# Side-chain swaps in a nanobody against a DUF4259 domain-containing protein

The target is a DUF4259 domain-containing protein, or possibly one domain of it: MGAWGYGNFENDIVLDWVEDLLDTQDLRLISESINTVLDDSYLDAATASIAVGAIEILAAMQNRPGTEDYDDELEDWINQHKGQGTNLLVTANEALGKILTISELKELWQESENYEDWVKTIKELEERLIL

The starting binder is a nanobody, numbered sequentially along its chain: QVQLVESGGGMVQPGGSLRLSCAASGFTFRLYDMSWVRRAPGKGPEWVSVIKAKRGITSYADSVEGRFTISRDNAKNTLYLQMNSLKPEDTALYYCARLVDVYGLSSAYWGQGTQVTVSS

Predicted complex (target, then binder):
């Protein structure tokens, strides 16, 4: 990371992906984001971040949401899909394992003061996927 | 791993034009905001331009607005900077940068740069 003040160019990758999700009626974007993590390619921060967001939504669809406040449109989308996606839970758990072990997202968190808190958050999400 | 390789620099007379390219690999190019930054001799880095991942929204430093155009080709994983009406003050080493800001974490990766020299 350079000292040039690049923090002013924020990238809202996960929220842009959610906007795309809200235009859909099925789970294809969720399943695609999870399966992309398990690809053999280098797992970059954007891909990993989108997958974590998708898996949070999947957990919420199982009535196991985290503590995040959703806007009304996302909450409505989740409610419309409650109980769906159980076939993705094993794959989602595998994806979280890979994100924690080998991803650019992990590398970014390791450079911060909050790495342990992030790991705890992901492990709590893993626990919410287990039924 | 993330790689950014700039090319297209060279020597040009004032008023001339150059087109810089940045070949990107090791990440999903279409998901990231991309930027050009330059470093003039004896000076610190100066932001030149940014193009956002979504909708291709662009923005420019005042010193280059109207003369430079940033663009991207997501199918080719390539960032471009078209530089017109070049001035001696544009002489610098130009870097392509990949920007990320997720969960309040921010970073930038950049390559080795390509030299642009504007002189008579």
């Amino acid at each position: 990371m350079g000292a040039w003040g690049y923090g002013n160019f924020e990238n809202d990758i996960v929220l842009d992906w959610v906007e795309d999700l809200l235009d859909t009626q099925d789970l294809r974007l969720i399943s695609e984001s999870i399966n992309t993590v398990l690809d053999d390619s280098y797992l970059d921060a954007a891909t990993a971040s989108i997958a974590v967001g998708a898996i949070e939504i999947l957990a919420a669809m199982q009535n196991r949401p985290g503590t995040e406040d959703y806007d009304d449109e996302l909450e409505d989308w989740i409610n419309q899909h409650k109980g769906q996606g159980t076939n993705l839970l094993v794959t989602a758990n595998e994806a979280l394992g890979k994100i924690l072990t080998i991803s650019e997202l992990k590398e970014l968190w390791q450079e911060s003061e909050n790495y342990e808190d992030w790991v705890k958050t992901i492990k709590e999400l893993e626990e919410r996927l287990i039924l | 791993q993330v790689q950014l390789v700039e090319s297209g620099g060279g020597m040009v007379q004032p008023g001339g034009s150059l087109r810089l390219s940045c070949a990107a690999s090791g990440f999903t190019f279409r998901l990231y905001d991309m930027s050009w930054v330059r470093r003039a001799p004896g000076k610190g880095p100066e932001w030149v331009s940014v193009i956002k991942a979504k909708r291709g929204i662009t923005s420019y430093a005042d010193s280059v607005e109207g003369r430079f155009t940033i663009s991207r080709d997501n199918a080719k994983n390539t960032l471009y900077l078209q530089m017109n009406s070049l001035k001696p003050e544009d002489t610098a080493l130009y870097y392509c940068a990949r920007l990320v800001d997720v969960y309040g974490l921010s970073s930038a990766y950049w390559g080795q740069g390509t030299q642009v020299t504007v002189s008579s």

All structures and binding effects here are computed estimates, which only experiments could confirm.

## The base of CDR3

The first trial makes the swap Leu99Met in the binder. One would expect this variant to bind about as tightly as the starting nanobody, which remains the working design, meaning the best so far. Neither leucine nor the more flexible methionine makes steady contact with the target from this CDR3 position. A contact between binder Gln1 and target Tyr42 disappears at no apparent cost.

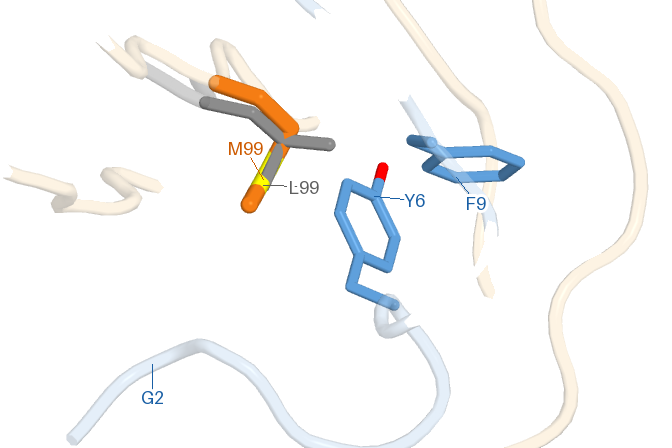
Leu99Met is shown with the old side chain in gray, the new one in orange, and target Gly2, Tyr6 and Phe9 in blue. Only one of the repeated predictions is pictured each time, with dashes for its possible hydrogen bonds; the text follows the consensus of the predictions, so the two can differ.

Next comes Arg98Gln, which, from what the model says, likely diminishes binding. Binder Arg98 forms a salt bridge with Glu104 on a target helix, whereas the glutamine variant cannot be placed on the target with confidence. Glutamine can hydrogen-bond, but it is shorter and uncharged, so the lost charge pairing is a plausible cause. Arg98 stays.

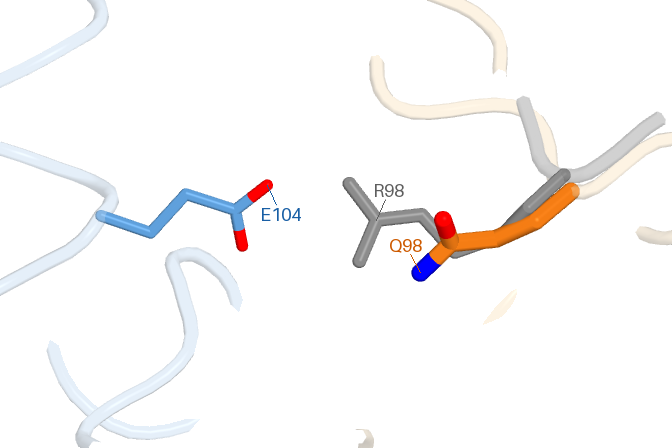
Arg98Gln is shown with target Glu104.

## The end of CDR1

The Asp33Asn variant, modelled in complex with the target, is seemingly a weaker binder and is set aside. Binder Asp33 has no steady partner on the target, yet replacing its carboxylate with a neutral amide leaves the binding geometry uncertain. The contacts do not explain this result.

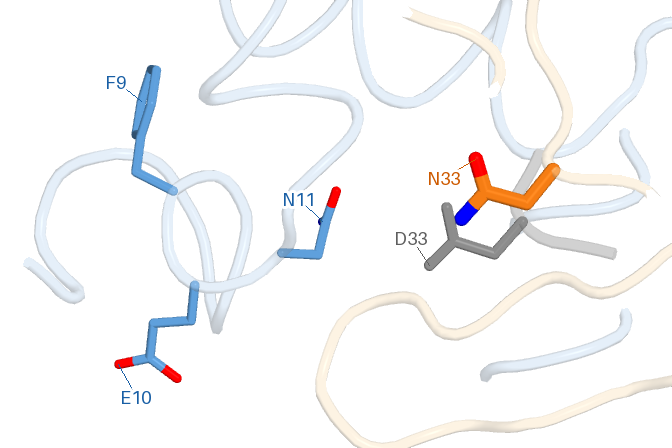
Asp33Asn is shown with target Phe9, Glu10 and Asn11.

One position back, Tyr32Leu is predicted to be worse than the working design. Binder Tyr32 rests against target Asp44 and Ala46, and hydrogen-bonds to Asp44 and to the backbone of Ala45 and Ala46, where a loop runs into a helix. With leucine, no reliable arrangement emerges. The start of a helix exposes backbone groups that need polar partners, and leucine's side chain cannot serve them, which probably accounts for the loss. Tyrosine is kept.

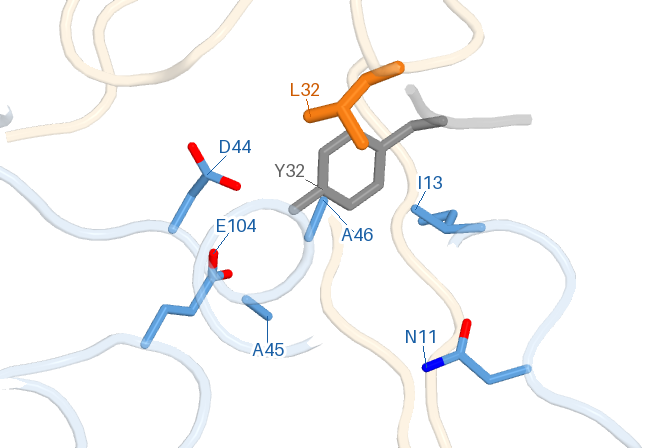
Tyr32Leu is shown with target residues including Asp44, Ala45 and Ala46.

## The far side of CDR3 and the middle of CDR1

The Ala108Val variant is predicted to bind the target about as well as the working design. Neither side chain at this CDR3 position touches the target consistently. The binder does shift, bringing its Tyr103 against target Glu10 and Asn11 and taking its Gln1 off target Tyr42. These exchanges bring no evident benefit, and the swap is not carried forward.

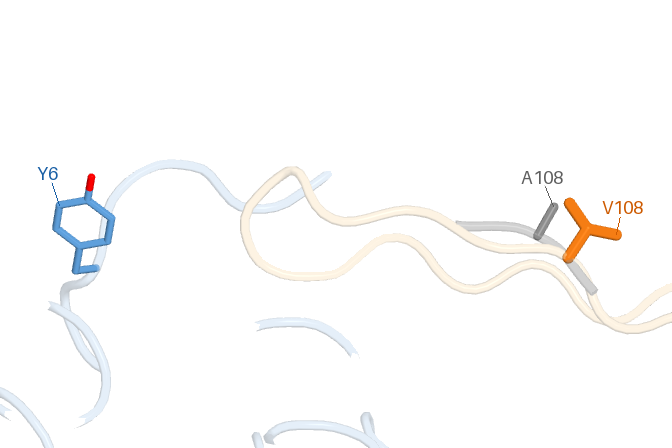
Ala108Val is shown with target Tyr6.

The next swap in the binder is Leu105Tyr, and one would expect this variant to bind more weakly. Binder Leu105 lies against target Leu108 and Trp109, a hydrophobic patch on a helix. The model is unsure how the tyrosine variant sits. A longer, rigid side chain with a polar tip may fit that patch less well, and the working design keeps leucine.

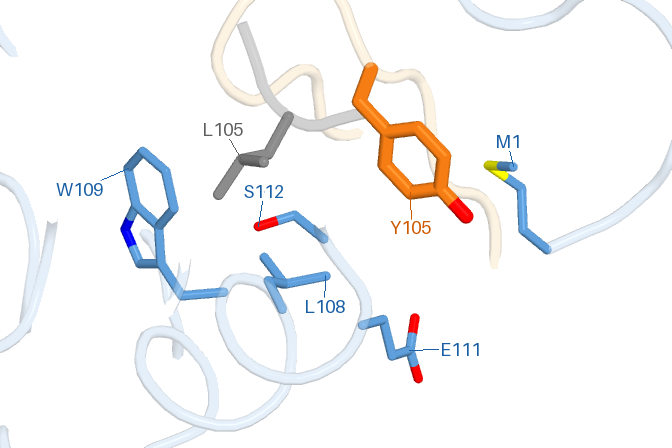
Leu105Tyr is laid onto the working design's pose, with target Met1, Leu108, Trp109, Glu111 and Ser112.

In CDR1, the model suggests that Leu31Val diminishes binding. Binder Leu31 makes nonpolar contact with target Ala46 and Ile50, while the valine variant has no well-defined placement. Valine is also hydrophobic, but it is shorter and branches closer to the backbone, so reach or shape could be responsible. The swap is dropped.

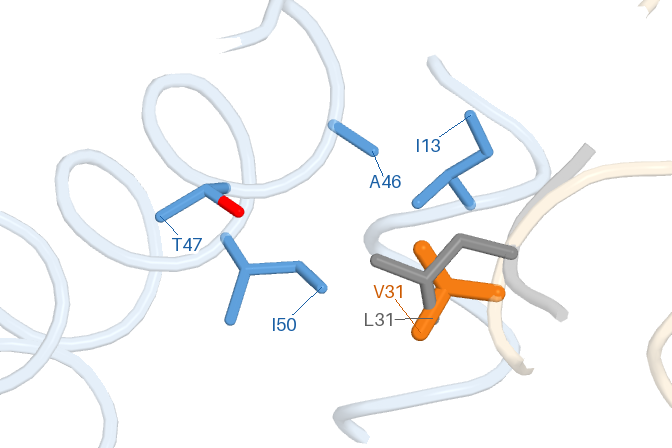
Leu31Val is shown with target Ile13, Ala46, Thr47 and Ile50.

## Along the CDR3 loop

Modelled with the target, the Ser106Glu variant seems no different as a binder. Neither serine nor glutamate engages the target steadily, which may be why the added length and negative charge are tolerated. The working design retains Ser106.

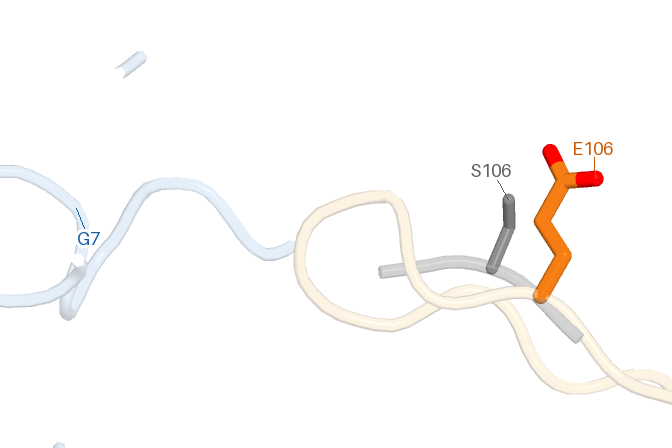
Ser106Glu is shown with target Gly7.

For Tyr103Phe, the computed comparison with the working design comes out worse. Binder Tyr103 leans on target Ser49, Leu105 and Trp109 and hydrogen-bonds to the backbone of Ser49. Phenylalanine keeps the ring and lacks only the hydroxyl, yet the model no longer settles on a trustworthy complex. This suggests that the hydroxyl helps to anchor the loop in the present arrangement, and tyrosine stays.

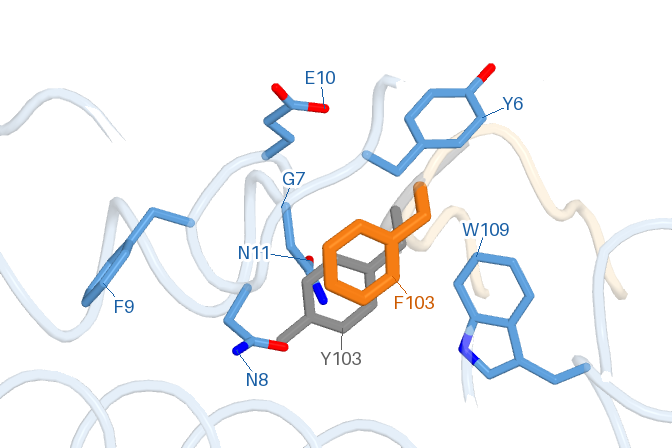
Tyr103Phe is shown with target residues Tyr6 through Asn11, along with Trp109.

The Arg98Asn variant is predicted to bind the target less well and is not kept. Like glutamine, asparagine cannot reproduce the salt bridge to target Glu104, and the binder's placement again becomes doubtful. The agreement between these neutral amides points to a need for arginine's charge, its length or both.

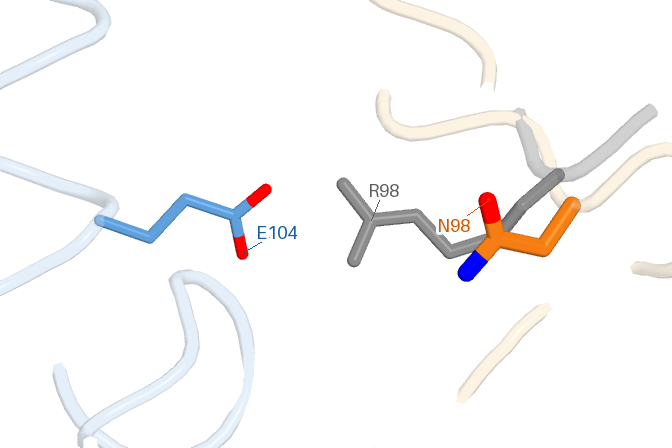
Arg98Asn is shown with target Glu104.

The following trial is Val102Asp, and one would expect this variant to bind far more weakly than the working design. Binder Val102 only grazes target Asn11, Ile13, Ser49, Leu105 and Leu108, and with aspartate there is no convincing fit. Much of this surface is hydrophobic, so a carboxylate would probably give up water without finding a positive partner. Even a lightly engaged position can be selective about chemistry. The swap is discarded.

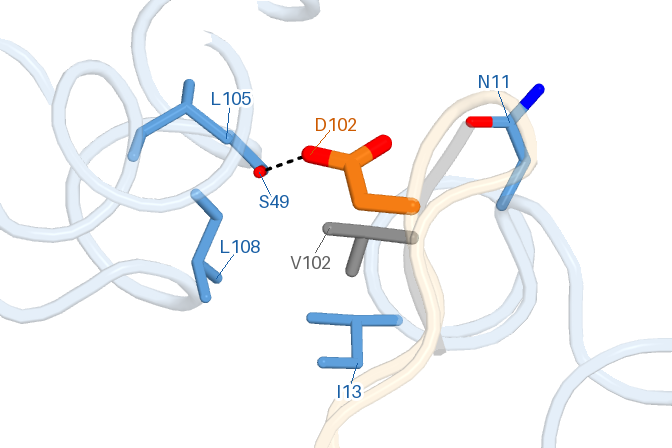
Val102Asp is shown with target Asn11, Ile13, Ser49, Leu105 and Leu108.

## Around target Ile13 and Ile50

From what the model says, Leu31Ile likely weakens binding, so Leu31 remains. Where leucine nestles against target Ala46 and Ile50, the isoleucine variant cannot be positioned reliably. These residues are isomers, so size is an unlikely explanation. Isoleucine and valine both branch at the beta carbon, which suggests that leucine's particular shape matters here.

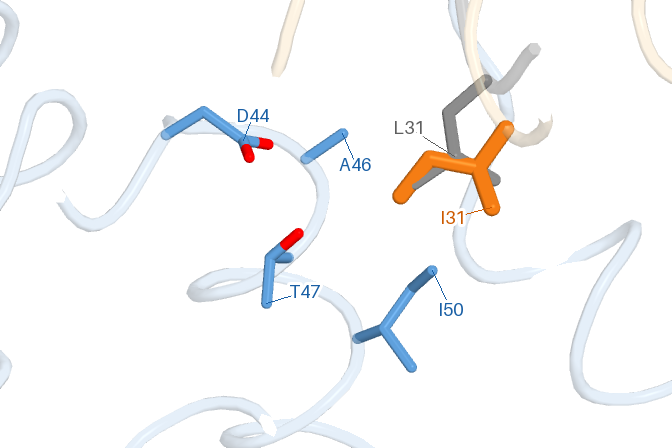
Leu31Ile is shown with target Asp44, Ala46, Thr47 and Ile50.

The Val102Trp variant, modelled in complex with the target, is seemingly a stronger binder and becomes the working design. Valine merely brushes the surface, but tryptophan packs against target Gly2, Ala3, Ile13, Leu105, Leu108 and Trp109. Its broad indole ring appears to fill a hydrophobic space that valine leaves open and aspartate suits poorly.

The binder also moves. Its Tyr32, Asp33 and Val100 now meet target Met1, while its Gln1 leaves target Tyr42 and its Tyr103 no longer packs against target Ser49 and Leu105. Part of the predicted gain may come from this repositioning.

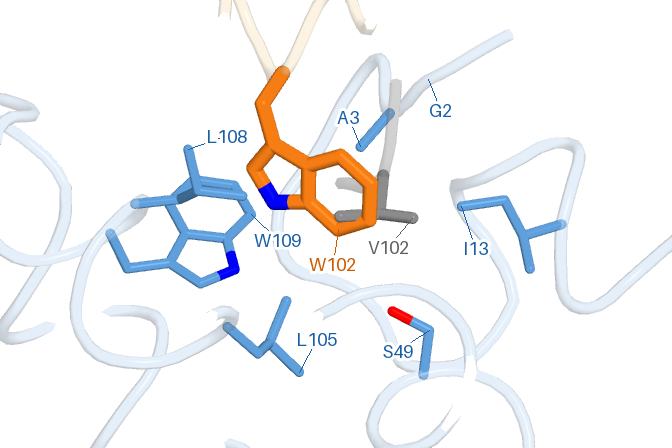
Val102Trp is shown with the old binder laid onto the new pose, among target Gly2, Ala3, Ile13, Ser49, Leu105, Leu108 and Trp109.

## CDR1 and the target's N-terminus

With Trp102 in place, Tyr32Asp is computed to be far worse than the working design and is not adopted. Binder Tyr32 now touches target Met1 as well as Asp44 and Ala46, and keeps its hydrogen bonds. The aspartate variant yields no dependable complex. Like leucine, aspartate removes the ring and its hydroxyl, and it may also be repelled by target Asp44.

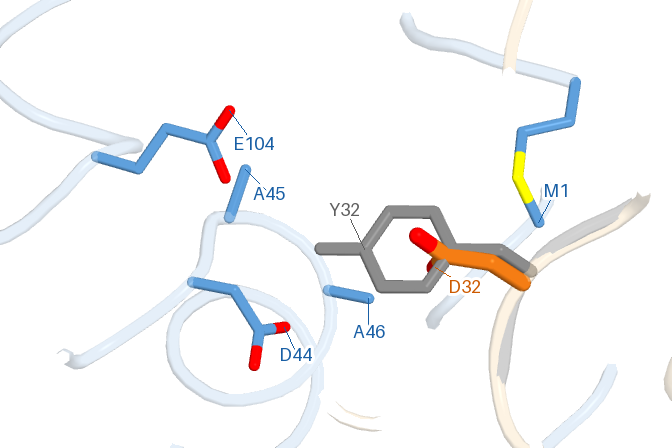
Tyr32Asp is laid onto the working design's pose, with target Met1, Asp44, Ala45, Ala46 and Glu104.

The Asp33Ile variant is predicted to bind the target far less well, and aspartate is retained. Binder Asp33 now lies against target Met1, which might seem a natural partner for isoleucine, yet the variant's position on the target is unresolved. The contacts again offer little explanation. Since asparagine also fares poorly, aspartate may help to organize the binder's own loops, though that is conjecture.

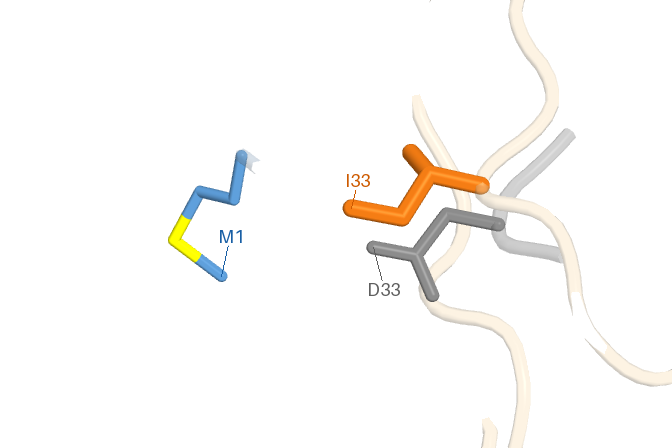
Asp33Ile is shown with target Met1.

In CDR3, the next swap is Val100Leu. One would expect this variant to bind far more tightly, and it becomes the working design, with Trp102 carried along. Both valine and leucine rest on target Met1, so no new partner accounts for the size of the gain. Leucine's extra reach may let it fit more closely against the nonpolar methionine side chain.

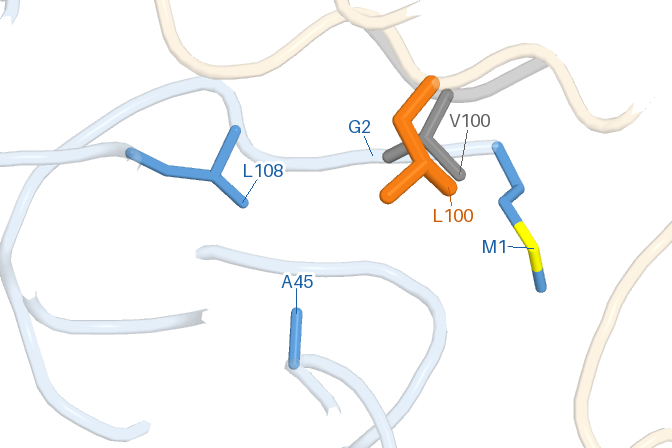
Val100Leu is shown with target Met1, Gly2, Ala45 and Leu108.

Back in CDR1, Leu31Trp likely diminishes binding, according to the model. Tryptophan keeps leucine's contacts with target Ala46 and Ile50 and extends to Asp16 and Trp17. Binder Arg30 gains a salt bridge with target Asp20, and binder Trp102 reaches target Asn11. However, binder Tyr32 and Leu100 both lose touch with target Met1. The bulky ring may disturb packing that is worth more than the contacts it adds, so Leu31 is kept.

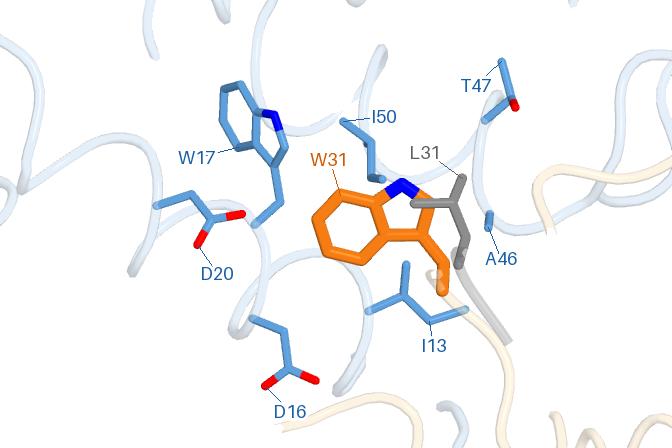
Leu31Trp is shown with target residues including Asp16, Trp17, Asp20, Ala46 and Ile50.

## The interface as a whole

The best design overall is Val100Leu/Val102Trp: QVQLVESGGGMVQPGGSLRLSCAASGFTFRLYDMSWVRRAPGKGPEWVSVIKAKRGITSYADSVEGRFTISRDNAKNTLYLQMNSLKPEDTALYYCARLLDWYGLSSAYWGQGTQVTVSS

It is predicted to bind far better than the starting nanobody, with moderate confidence in the modelled interface.

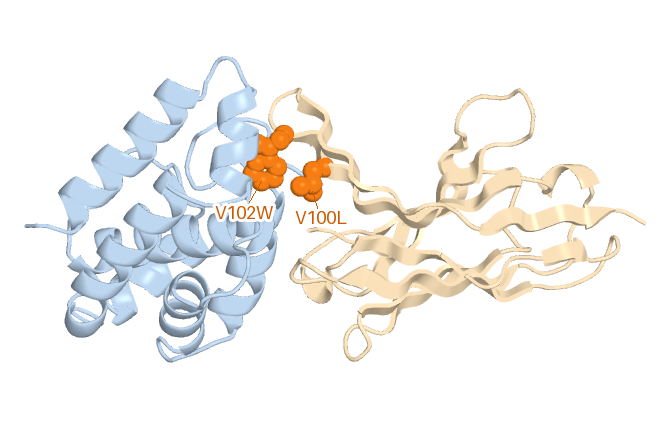
The whole final complex has the target in pale blue, the binder in pale orange and the Val100Leu/Val102Trp side chains as orange spheres.

The predictions favor a CDR3 that packs hydrophobic side chains against the target's N-terminus and nearby helices. Binder position 102 does best with a large aromatic, tryptophan, against target Ile13, Leu105, Leu108 and Trp109. With that in place, position 100 prefers leucine against target Met1. In the final model, binder Asp101 makes backbone hydrogen bonds with target Met1 and Ala3. Binder Tyr103 also pairs with the Ala3 backbone and lies against target Trp4, Gly5, Trp109 and Asn114, while binder Leu105 meets target Glu111 and Ser112. Tyrosine and leucine are favored at those positions, although they are tested only in the starting arrangement.

Around this core, the predictions favor binder Arg98 opposite target Glu104, Tyr32 for its ring and hydrogen bonds near target Asp44, Leu31 for its fit against target Ala46 and Ile50, and Asp33 for reasons that remain unclear. Binder Phe27 and Thr28 also engage target Asp44, and binder Lys54 forms salt bridges with target Glu19 and Asp20, but no trial tests them. The swaps tried at binder positions 99, 106 and 108 make little predicted difference. The models disfavor aspartate at 32 or 102, neutral amides at 98, and beta-branched or much bulkier side chains at 31.